# Reading an Antibody Interface One Swap at a Time

The target is a helix-turn-helix transcriptional regulator from Eubacteriales.

Target sequence: MNVGQVIREKRLAKNMTQQELADRVQITQSMLCQIERGSKIPTILLAWEIAKVLDFELNDYVSEKS

Starting antibody, heavy and light chains, each numbered sequentially: VH: EVQLVESGGGLMRPGGSLKLSCAASGFTFSNYLMSWVRQTPEKRLEWVAYILPDEDTTYYADTEKGRFTISRDNAKNTLYLQLSSLKIEDTAMYYCVREDTDTERVDYWGQGTSVTVSS VL: DIKMTQSPSSMYASLGERVTFTCKASQDIIKILSWFQQRPGKSPKTLIYRADNLADGVPSRFSGSGSGQDYSLTISSLEYEDMGVYFCLQTFNVYDTFGGGTKLELK

Computed backbone of the complex, before any changes:
Amino acid sequence: MNVGQVIREKRLAKNMTQQELADRVQITQSMLCQIERGSKIPTILLAWEIAKVLDFELNDYVSEKS
Amino acid sequence: EVQLVESGGGLMRPGGSLKLSCAASGFTFSNYLMSWVRQTPEKRLEWVAYILPDEDTTYYADTEKGRFTISRDNAKNTLYLQLSSLKIEDTAMYYCVREDTDTERVDYWGQGTSVTVSS
Amino acid sequence: DIKMTQSPSSMYASLGERVTFTCKASQDIIKILSWFQQRPGKSPKTLIYRADNLADGVPSRFSGSGSGQDYSLTISSLEYEDMGVYFCLQTFNVYDTFGGGTKLELK
């Protein structure tokens, strides 16, 4: 499961709209839609902001250190 | 009341061009992902294209191979599909479809406009 | 592309019968799946979204279930107005894909 799919799942679990999440992390709804559908990869900083809003840890979904 | 009304279909020869329109009313058009979906004579449903609320981000099915262009005008509450280089296999009923990506619901379909391509 | 396979392609059933349609995705789509009904001569109408949520105005005899790759639509007690074709759709990735449909006819 890529980070966009995790974001989508966590957002839906909180009954949060795409517009609402996008506003809180200061991106467009269209950008979030593309991230969630897997056509855009968020920067690590944006992914952290999203994870903070959705109350989950990126480390649980990021590959191990080398 | 949500309404989606397609128009612009017709009878065409191969190689021709057509522009389909979908007039939307009863909702805030600029908040929704809008799609074109077609139903073949064999009754199969095929997604053709969609365009995001930003009016710029578009995705197309591989079967069109760059022959079709989706666009929208949020100020006019209108969705468009430009069909070019038409083939017999493009014969279908073309539907305008609304998706609420906030709730992941594809929820309203228009009545369709018929495109027939024959030699 | 994610392939959606519906079965059966057609079925006959009696009024009051419980009927179940299936839809299989070629990969996990995390319940990002919709079901539609198309009555004869009409446009498709949404029945279920996100695999198991009933759309507004849809009778409670309809229900959806499934996860991962395997999804089902059930009519608990078939009524005359339920005749038509039923389609599934995935909107999980940027390339939407419909199933081939299941035609429901009364015996």

Every structure and outcome below is a structure prediction model's view of the interface, not a laboratory result.

## D to R at heavy-chain 102, D to L at light-chain 96

Problem: Had the designers chosen D to R at heavy-chain position 102 together with D to L at light-chain position 96, would the binder be predicted to hold the target more firmly than the starting design, which is the first running best?

Solution: No, far less firmly, by prediction. The starting design stays the running best. In it, heavy-chain D102 uses its side chain to hydrogen-bond the backbone of target Q18 and Q19, and its own backbone bonds to target R11. Light-chain D96 forms a salt bridge with target R37. With both swaps, the model can't place the binder reliably. A likely reason is charge: R102 brings a positive group towards R11, and L96 can't pair with R37. The two effects aren't separated.

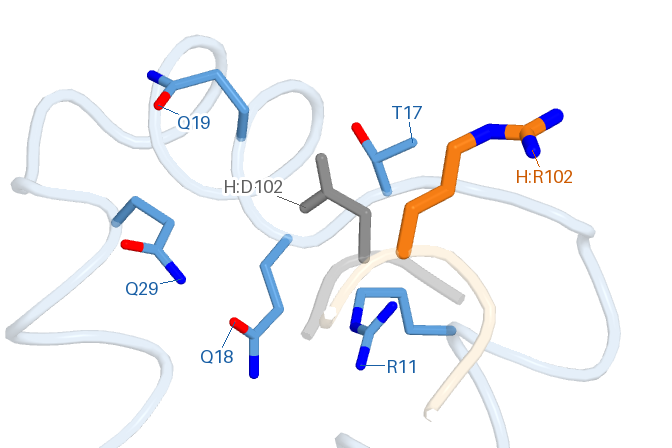
Heavy-chain D102 (gray) and its replacement R102 (orange), with target residues R11, T17, Q18, Q19 and Q29 in blue. Here and below, any dashes link polar atoms that lie close in one sampled model; the text follows the consensus of the predictions, so the two can differ.

## D to T at heavy-chain 107

Problem: Predict the outcome of D to T at heavy-chain position 107 on complex formation with the target.

Solution: Complex formation is predicted to be favoured, by a plain margin, and this design becomes the running best. Yet neither D107 nor T107 makes a lasting contact with the target. Nearby, heavy-chain D102 gains a backbone-to-backbone hydrogen bond with target Q18, while T101 and D102 both lose hydrogen bonds to target Q29. These mixed changes don't explain the gain.

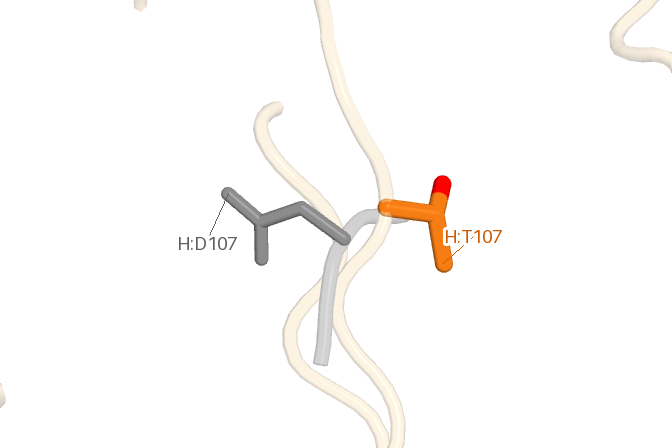
Heavy-chain position 107, D before and T after, with no target residue close enough to be drawn.

## N to T at heavy-chain 31, E to V at heavy-chain 104

Problem: Would you please tell me where the variant with N to T at heavy-chain 31 and E to V at heavy-chain 104 is predicted to stand relative to the running best in binding the target?

Solution: Far behind the reference, by prediction, so the running best is unchanged. Before the swaps, E104 forms salt bridges with target R8 and R11 and rests against target L12. V104 keeps only the L12 contact, presumably because it has no charge to offer the two arginines. At position 31, a backbone hydrogen bond to target Q29 also disappears. The pair was tried together, so the blame can't be divided here.

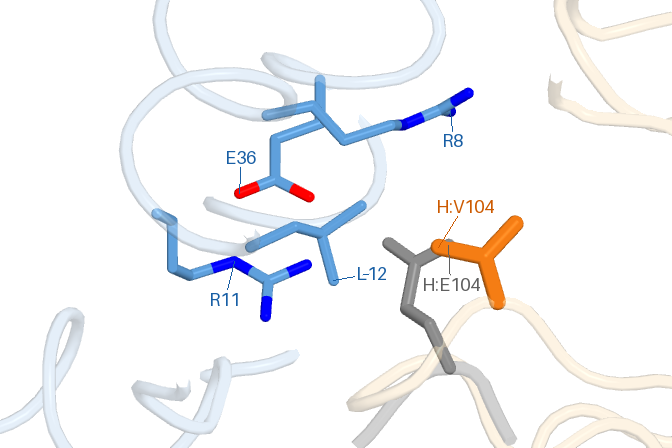
Heavy-chain E104 and its replacement V104 near target residues R8, R11, L12 and E36.

## E to L at heavy-chain 99, T to S at light-chain 91, F to Y at light-chain 92

Problem: Had the designers chosen E to L at heavy-chain 99, T to S at light-chain 91 and F to Y at light-chain 92, would the binder be predicted to hold on more firmly?

Solution: No, far less firmly, by prediction, and the running best stays. There, heavy-chain E99 forms a salt bridge with target R37. Light-chain T91 and F92 each hydrogen-bond target R8 through their backbones, and the F92 ring lies against target Q5. The triple variant has no dependable placement. L99 can't replace E99's negative charge, which may matter most, since the other two swaps are milder. That remains a guess, because all three changed at once.

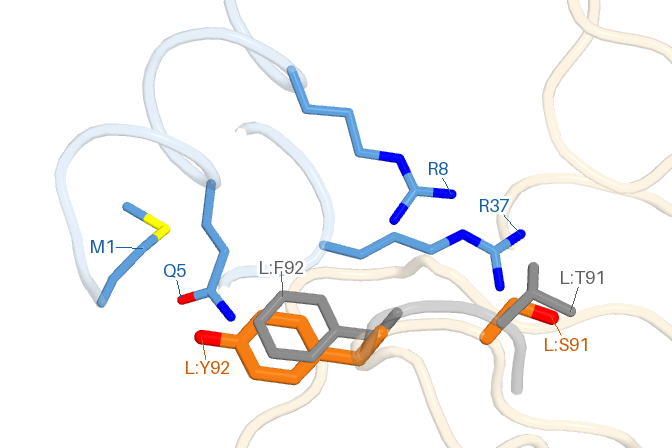
Light-chain swaps F92Y and T91S, with the variant laid onto the earlier design's pose, near target residues M1, Q5, R8 and R37.

## T to Q at heavy-chain 103

Problem: Predict the outcome of T to Q at heavy-chain position 103 on complex formation with the target.

Solution: Complex formation is predicted to be disfavoured, plainly though not drastically, and the running best is kept. T103 only skims target L12 and T17, whereas the longer Q103 settles against T17. The variant therefore gains a contact and still does worse. The contacts don't say why.

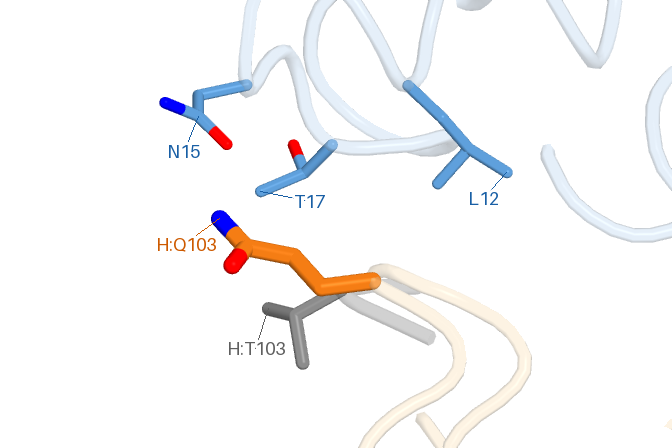
Heavy-chain T103 and its replacement Q103 near target residues L12, N15 and T17.

## E to G at heavy-chain 104

Problem: Would you please tell me where the variant with E to G at heavy-chain 104 is predicted to stand relative to the running best in binding the target?

Solution: Far behind the reference, by prediction, and the running best holds its place. This swap is made alone, so the loss belongs to position 104. G104 has no side chain to reach the target, so the salt bridges to target R8 and R11 vanish along with the contact to L12. E104 also sits near target E36, a like charge, but removing that tension evidently doesn't compensate in the model.

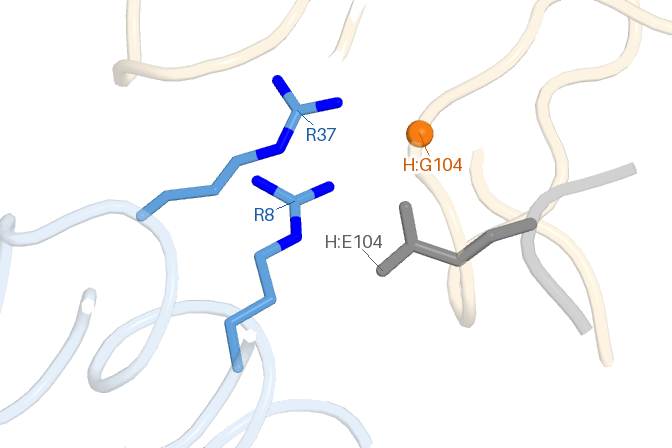
Heavy-chain E104 and its replacement G104, with the old binder laid onto the new pose, near target residues R8 and R37.

## P to L at heavy-chain 53, D to V at heavy-chain 102

Problem: Had the designers chosen P to L at heavy-chain 53 and D to V at heavy-chain 102, would the binder be predicted to hold the target more firmly?

Solution: No, far less firmly, by prediction. The running best is retained. Its P53 merely sits near target Q29 and S30, while D102 bonds through its side chain to the backbone of Q18 and Q19. The variant's placement is too uncertain to read contacts from. V102 has a side chain that can't hydrogen-bond, which probably hurts, but L53 changes too and its share is unknown.

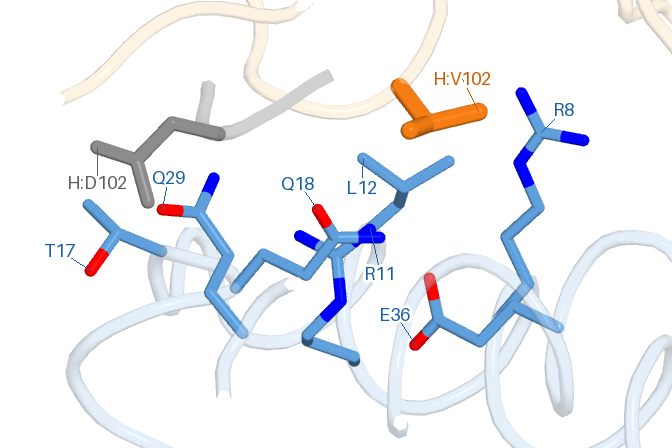
Heavy-chain D102 and its replacement V102, with the variant laid onto the earlier design's pose, near target residues R11, T17, Q18 and Q29.

## N to E at light-chain 93, V to T at light-chain 94

Problem: Predict the outcome of N to E at light-chain 93 with V to T at light-chain 94 on complex formation with the target.

Solution: Complex formation is predicted to be favoured, by a plain margin, and the design with both swaps becomes the running best. V94 rests against target R37 and S39. T94 instead hydrogen-bonds S39 and the backbone of R37, and adds a backbone-to-backbone bond with R37. A polar hydroxyl in place of a greasy side chain plausibly helps here. Meanwhile, position 93 gives up a backbone hydrogen bond to R37, and E93 only hovers near Q5 and R37. The swaps arrive together, so neither earns sole credit.

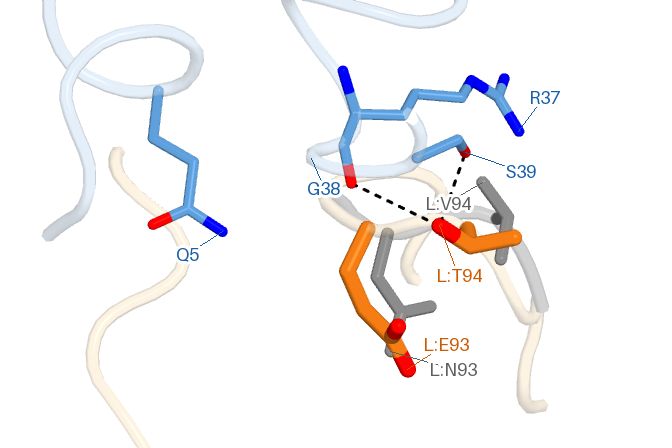
Light-chain swaps V94T and N93E near target residues Q5, R37, G38 and S39.

## P to D at heavy-chain 53, D to P at heavy-chain 102, I to L at light-chain 32

Problem: Would you please tell me where the variant with P to D at heavy-chain 53, D to P at heavy-chain 102 and I to L at light-chain 32 is predicted to stand relative to the running best?

Solution: Far behind the reference, by prediction, and the running best remains. Light-chain I32 nestles against target R8 and L12 there, and heavy-chain D102 again holds the backbone of Q18 and Q19. With all three swaps, no trustworthy pose emerges. P102 has a side chain that can't form D102's hydrogen bonds, a reasonable suspect, though the trial doesn't isolate it.

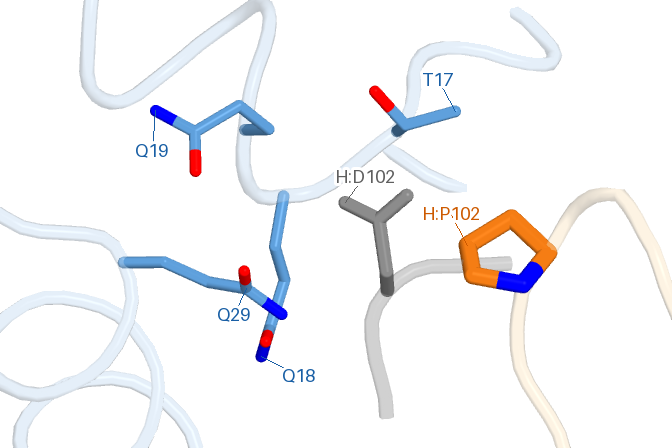
Heavy-chain D102 and its replacement P102, with the variant laid onto the earlier design's pose, near target residues T17, Q18, Q19 and Q29.

## T to L at heavy-chain 101

Problem: Had the designers chosen T to L at heavy-chain position 101, would the binder be predicted to hold the target more firmly?

Solution: No, less firmly, by a plain predicted margin, so the running best stands. T101 hydrogen-bonds target Q18 and touches target C33. L101 keeps the C33 contact and adds one with Q29, but its hydrocarbon side chain can't hydrogen-bond Q18. In this polar spot, that loss probably outweighs the extra bulk.

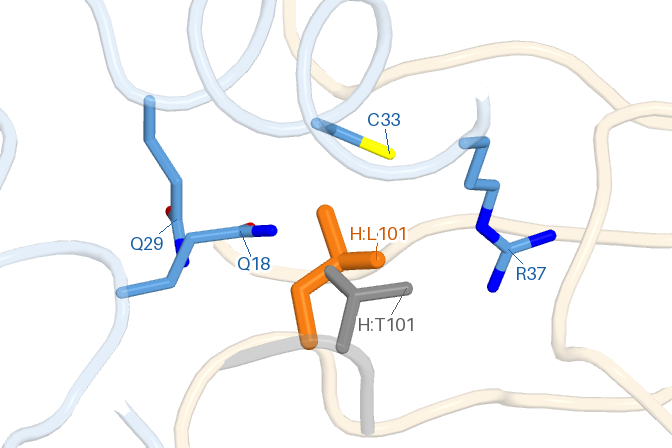
Heavy-chain T101 and its replacement L101 near target residues Q18, Q29, C33 and R37.

## T to Q at heavy-chain 103, E to N at light-chain 93

Problem: Predict the outcome of T to Q at heavy-chain 103 with E to N at light-chain 93 on complex formation with the target.

Solution: Complex formation is predicted to be disfavoured, again plainly, and the running best is unchanged. Q103 now leans on target L12, and N93 regains its backbone hydrogen bond to target R37. Against that, heavy-chain D102 loses contact with Q29, and light-chain F92 loses contact with M1. The result agrees with the earlier solo trial of Q103, but the contacts don't settle the cause.

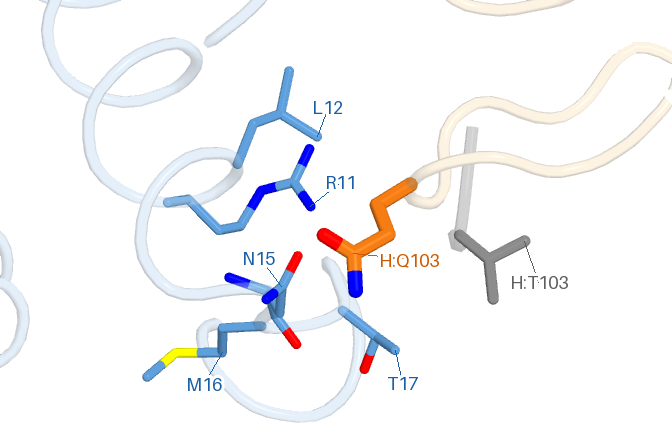
Heavy-chain T103 and its replacement Q103 near target residues R11, L12, N15, M16 and T17.

## D to Y at heavy-chain 54, D to N at heavy-chain 102, E to R at light-chain 93

Problem: Would you please tell me where the variant with D to Y at heavy-chain 54, D to N at heavy-chain 102 and E to R at light-chain 93 is predicted to stand relative to the running best?

Solution: About level with the reference, by prediction, so the running best is not replaced. N102 preserves the side-chain bonds to the backbone of target Q18 and Q19 and adds one to T17, probably because its amide is also polar and similar in size to D. Y54 loses D54's backbone bond to target S30, but neighbouring heavy-chain E55 picks up S30 instead. R93, like E93, stays only loosely near Q5 and R37.

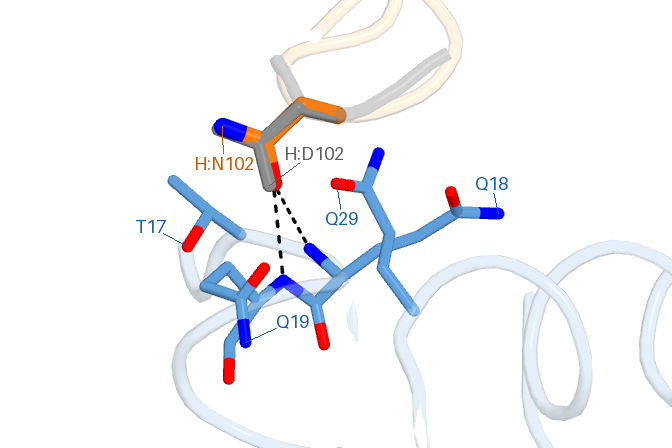
Heavy-chain D102 and its replacement N102 near target residues T17, Q18, Q19 and Q29.

## P to N at heavy-chain 53, T to S at heavy-chain 57, E to G at light-chain 93

Problem: Had the designers chosen P to N at heavy-chain 53, T to S at heavy-chain 57 and E to G at light-chain 93, would the binder be predicted to hold the target more firmly?

Solution: Yes, more firmly, by a plain predicted margin, and this triple variant becomes the running best. T57 simply rests against target Q34, while S57 hydrogen-bonds it. Heavy-chain D54 gains a hydrogen bond to target S30, and Y59 gains one to S39. Some contacts with M1 and Q29 are lost. The added polar bonds may explain the gain, but N53 and G93 touch the target only lightly, and no single swap can be credited.

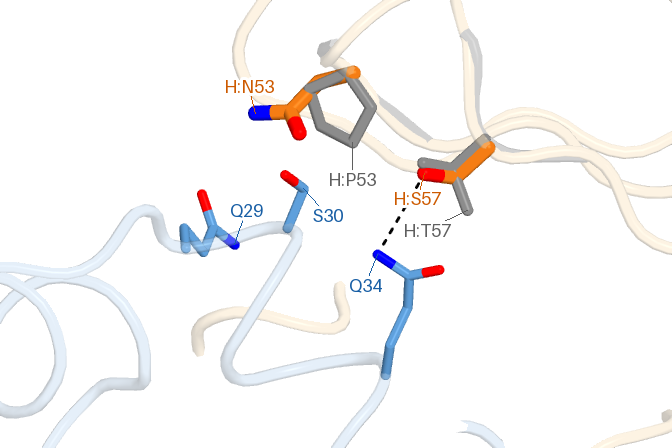
Heavy-chain swaps T57S and P53N near target residues Q29, S30 and Q34.

## Y to E at heavy-chain 59, D to S at heavy-chain 102, I to T at light-chain 32

Problem: Predict the outcome of Y to E at heavy-chain 59, D to S at heavy-chain 102 and I to T at light-chain 32 on complex formation with the target.

Solution: Complex formation is predicted to be strongly disfavoured, and the running best stays. Y59 hydrogen-bonds and covers both Q34 and S39 of the target, whereas E59 keeps only the S39 bond. S102 still bonds the backbone of Q18 but loses Q19. T32 gives up I32's contact with L12 and most of that with R8. Lost side-chain bulk is a likely common thread, though the three shares can't be separated.

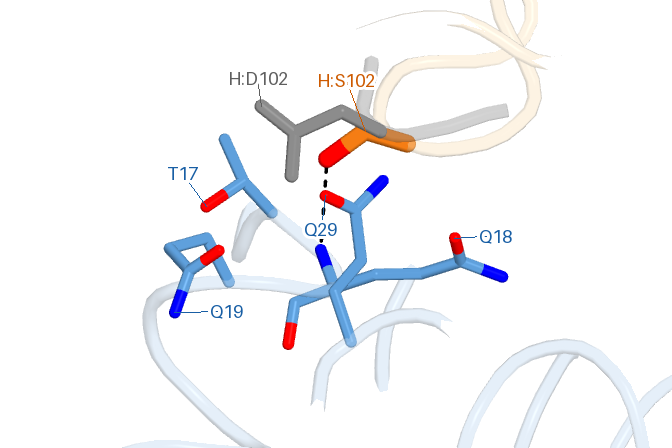
Heavy-chain D102 and its replacement S102 near target residues T17, Q18, Q19 and Q29.

## L to K at heavy-chain 33, E to Q at heavy-chain 104, D to E at light-chain 96

Problem: Would you please tell me where the variant with L to K at heavy-chain 33, E to Q at heavy-chain 104 and D to E at light-chain 96 is predicted to stand relative to the running best?

Solution: Far behind the reference, by prediction, and the running best is kept. The model finds no reliable placement. Q104 is close to E104 in size but neutral, so it can't form salt bridges with target R8 and R11, a probable contributor. K33 also puts a positive charge near target R37, and E96 lengthens the side chain that pairs with R37. Their separate effects are unknown.

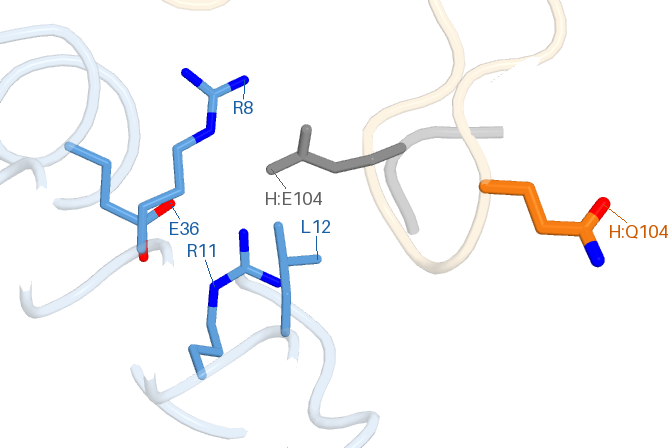
Heavy-chain E104 and its replacement Q104, with the variant laid onto the earlier design's pose, near target residues R8, R11, L12 and E36.

## L to I at heavy-chain 52, T to K at light-chain 91, G to W at light-chain 93

Problem: Had the designers chosen L to I at heavy-chain 52, T to K at light-chain 91 and G to W at light-chain 93, would the binder be predicted to hold the target more firmly?

Solution: No, far less firmly, by prediction, and the running best survives. In it, heavy-chain L52 covers target S30 and Q34, and light-chain T91 hydrogen-bonds R8 and R37 through its backbone. The variant has no dependable pose. K91 places a positive charge beside two arginines, a plausible source of repulsion, but bulky W93 and the reshaped I52 may share the blame.

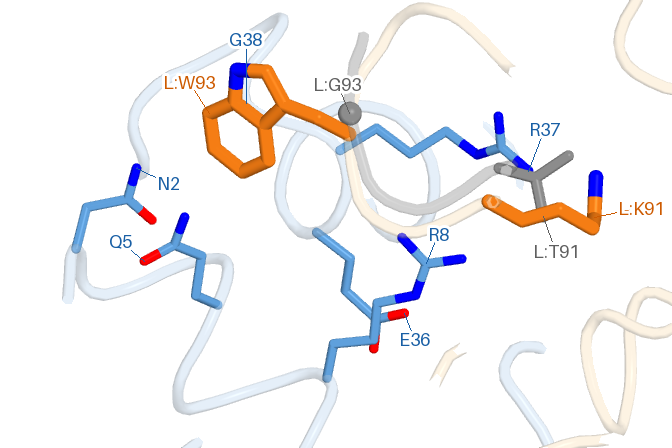
Light-chain swaps G93W and T91K near target residues Q5, R8, E36 and R37.

## I to N at light-chain 30, F to W at light-chain 92, D to V at light-chain 96

Problem: Predict the outcome of I to N at light-chain 30, F to W at light-chain 92 and D to V at light-chain 96 on complex formation with the target.

Solution: Complex formation is predicted to be strongly disfavoured, and the running best is unchanged. N30 still touches target E9, as I30 does. W92 spreads over M1, Q5 and R8 but loses F92's backbone bond to R8. V96 has no charge to pair with R37, so that salt bridge goes, a likely but unisolated cause.

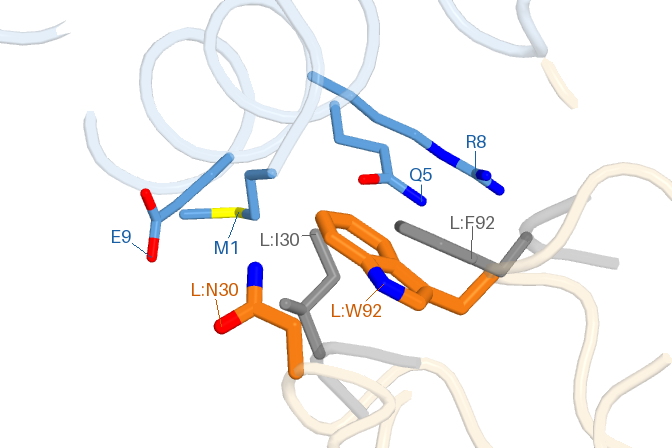
Light-chain swaps F92W and I30N near target residues M1, Q5, R8 and E9.

## The design that stands at the end

The overall best is the design from the N53, S57 and G93 trial. It also carries heavy-chain T107 and light-chain T94, and is predicted to bind far better than the start.

Best design, heavy and light chains: VH: EVQLVESGGGLMRPGGSLKLSCAASGFTFSNYLMSWVRQTPEKRLEWVAYILNDEDSTYYADTEKGRFTISRDNAKNTLYLQLSSLKIEDTAMYYCVREDTDTERVTYWGQGTSVTVSS VL: DIKMTQSPSSMYASLGERVTFTCKASQDIIKILSWFQQRPGKSPKTLIYRADNLADGVPSRFSGSGSGQDYSLTISSLEYEDMGVYFCLQTFGTYDTFGGGTKLELK

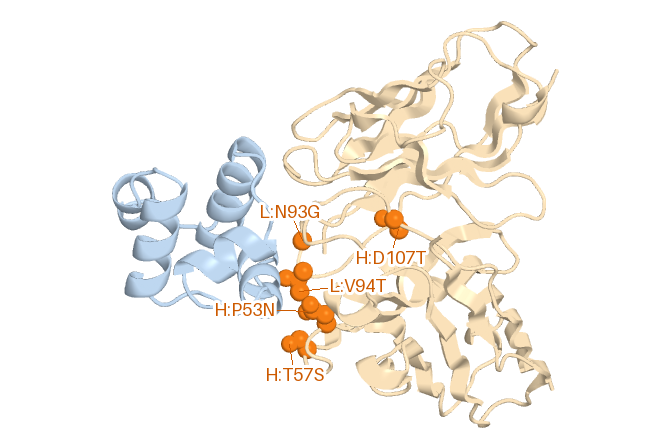
The whole final complex, target pale blue and binder pale orange, with side chains that differ from the start as orange spheres.

## What this target wants from a binder

The predictions favor negative side chains facing the target's arginines. Heavy-chain E104, paired with R8 and R11, has the clearest support: G alone fails badly, and V and Q fail in company. Heavy-chain E99 and light-chain D96, both paired with R37, look similar, but they were only tested within groups.

Heavy-chain 102 favors a compact side chain that can hydrogen-bond the backbone of Q18 and Q19. D does this, and N comes out level in company, while R, V, P and S all appear in losing groups. Heavy-chain 101 favors small, polar T over L, and 103 favors T over Q.

Around the edge, polar contacts look useful: heavy-chain S57 and Y59 towards Q34 and S39, and light-chain T94 towards R37. Heavy-chain L52 and light-chain I32 and F92 supply greasy cover, though their replacements were never tested alone.

What to avoid, on these predictions, is losing the negative charge at 104 and, more tentatively, adding positive charge close to the arginines. Position matters there, since light-chain R93 comes out level in its group. The benefit of heavy-chain T107 is a reminder that a swap can help without touching the target, for reasons the contacts don't reveal.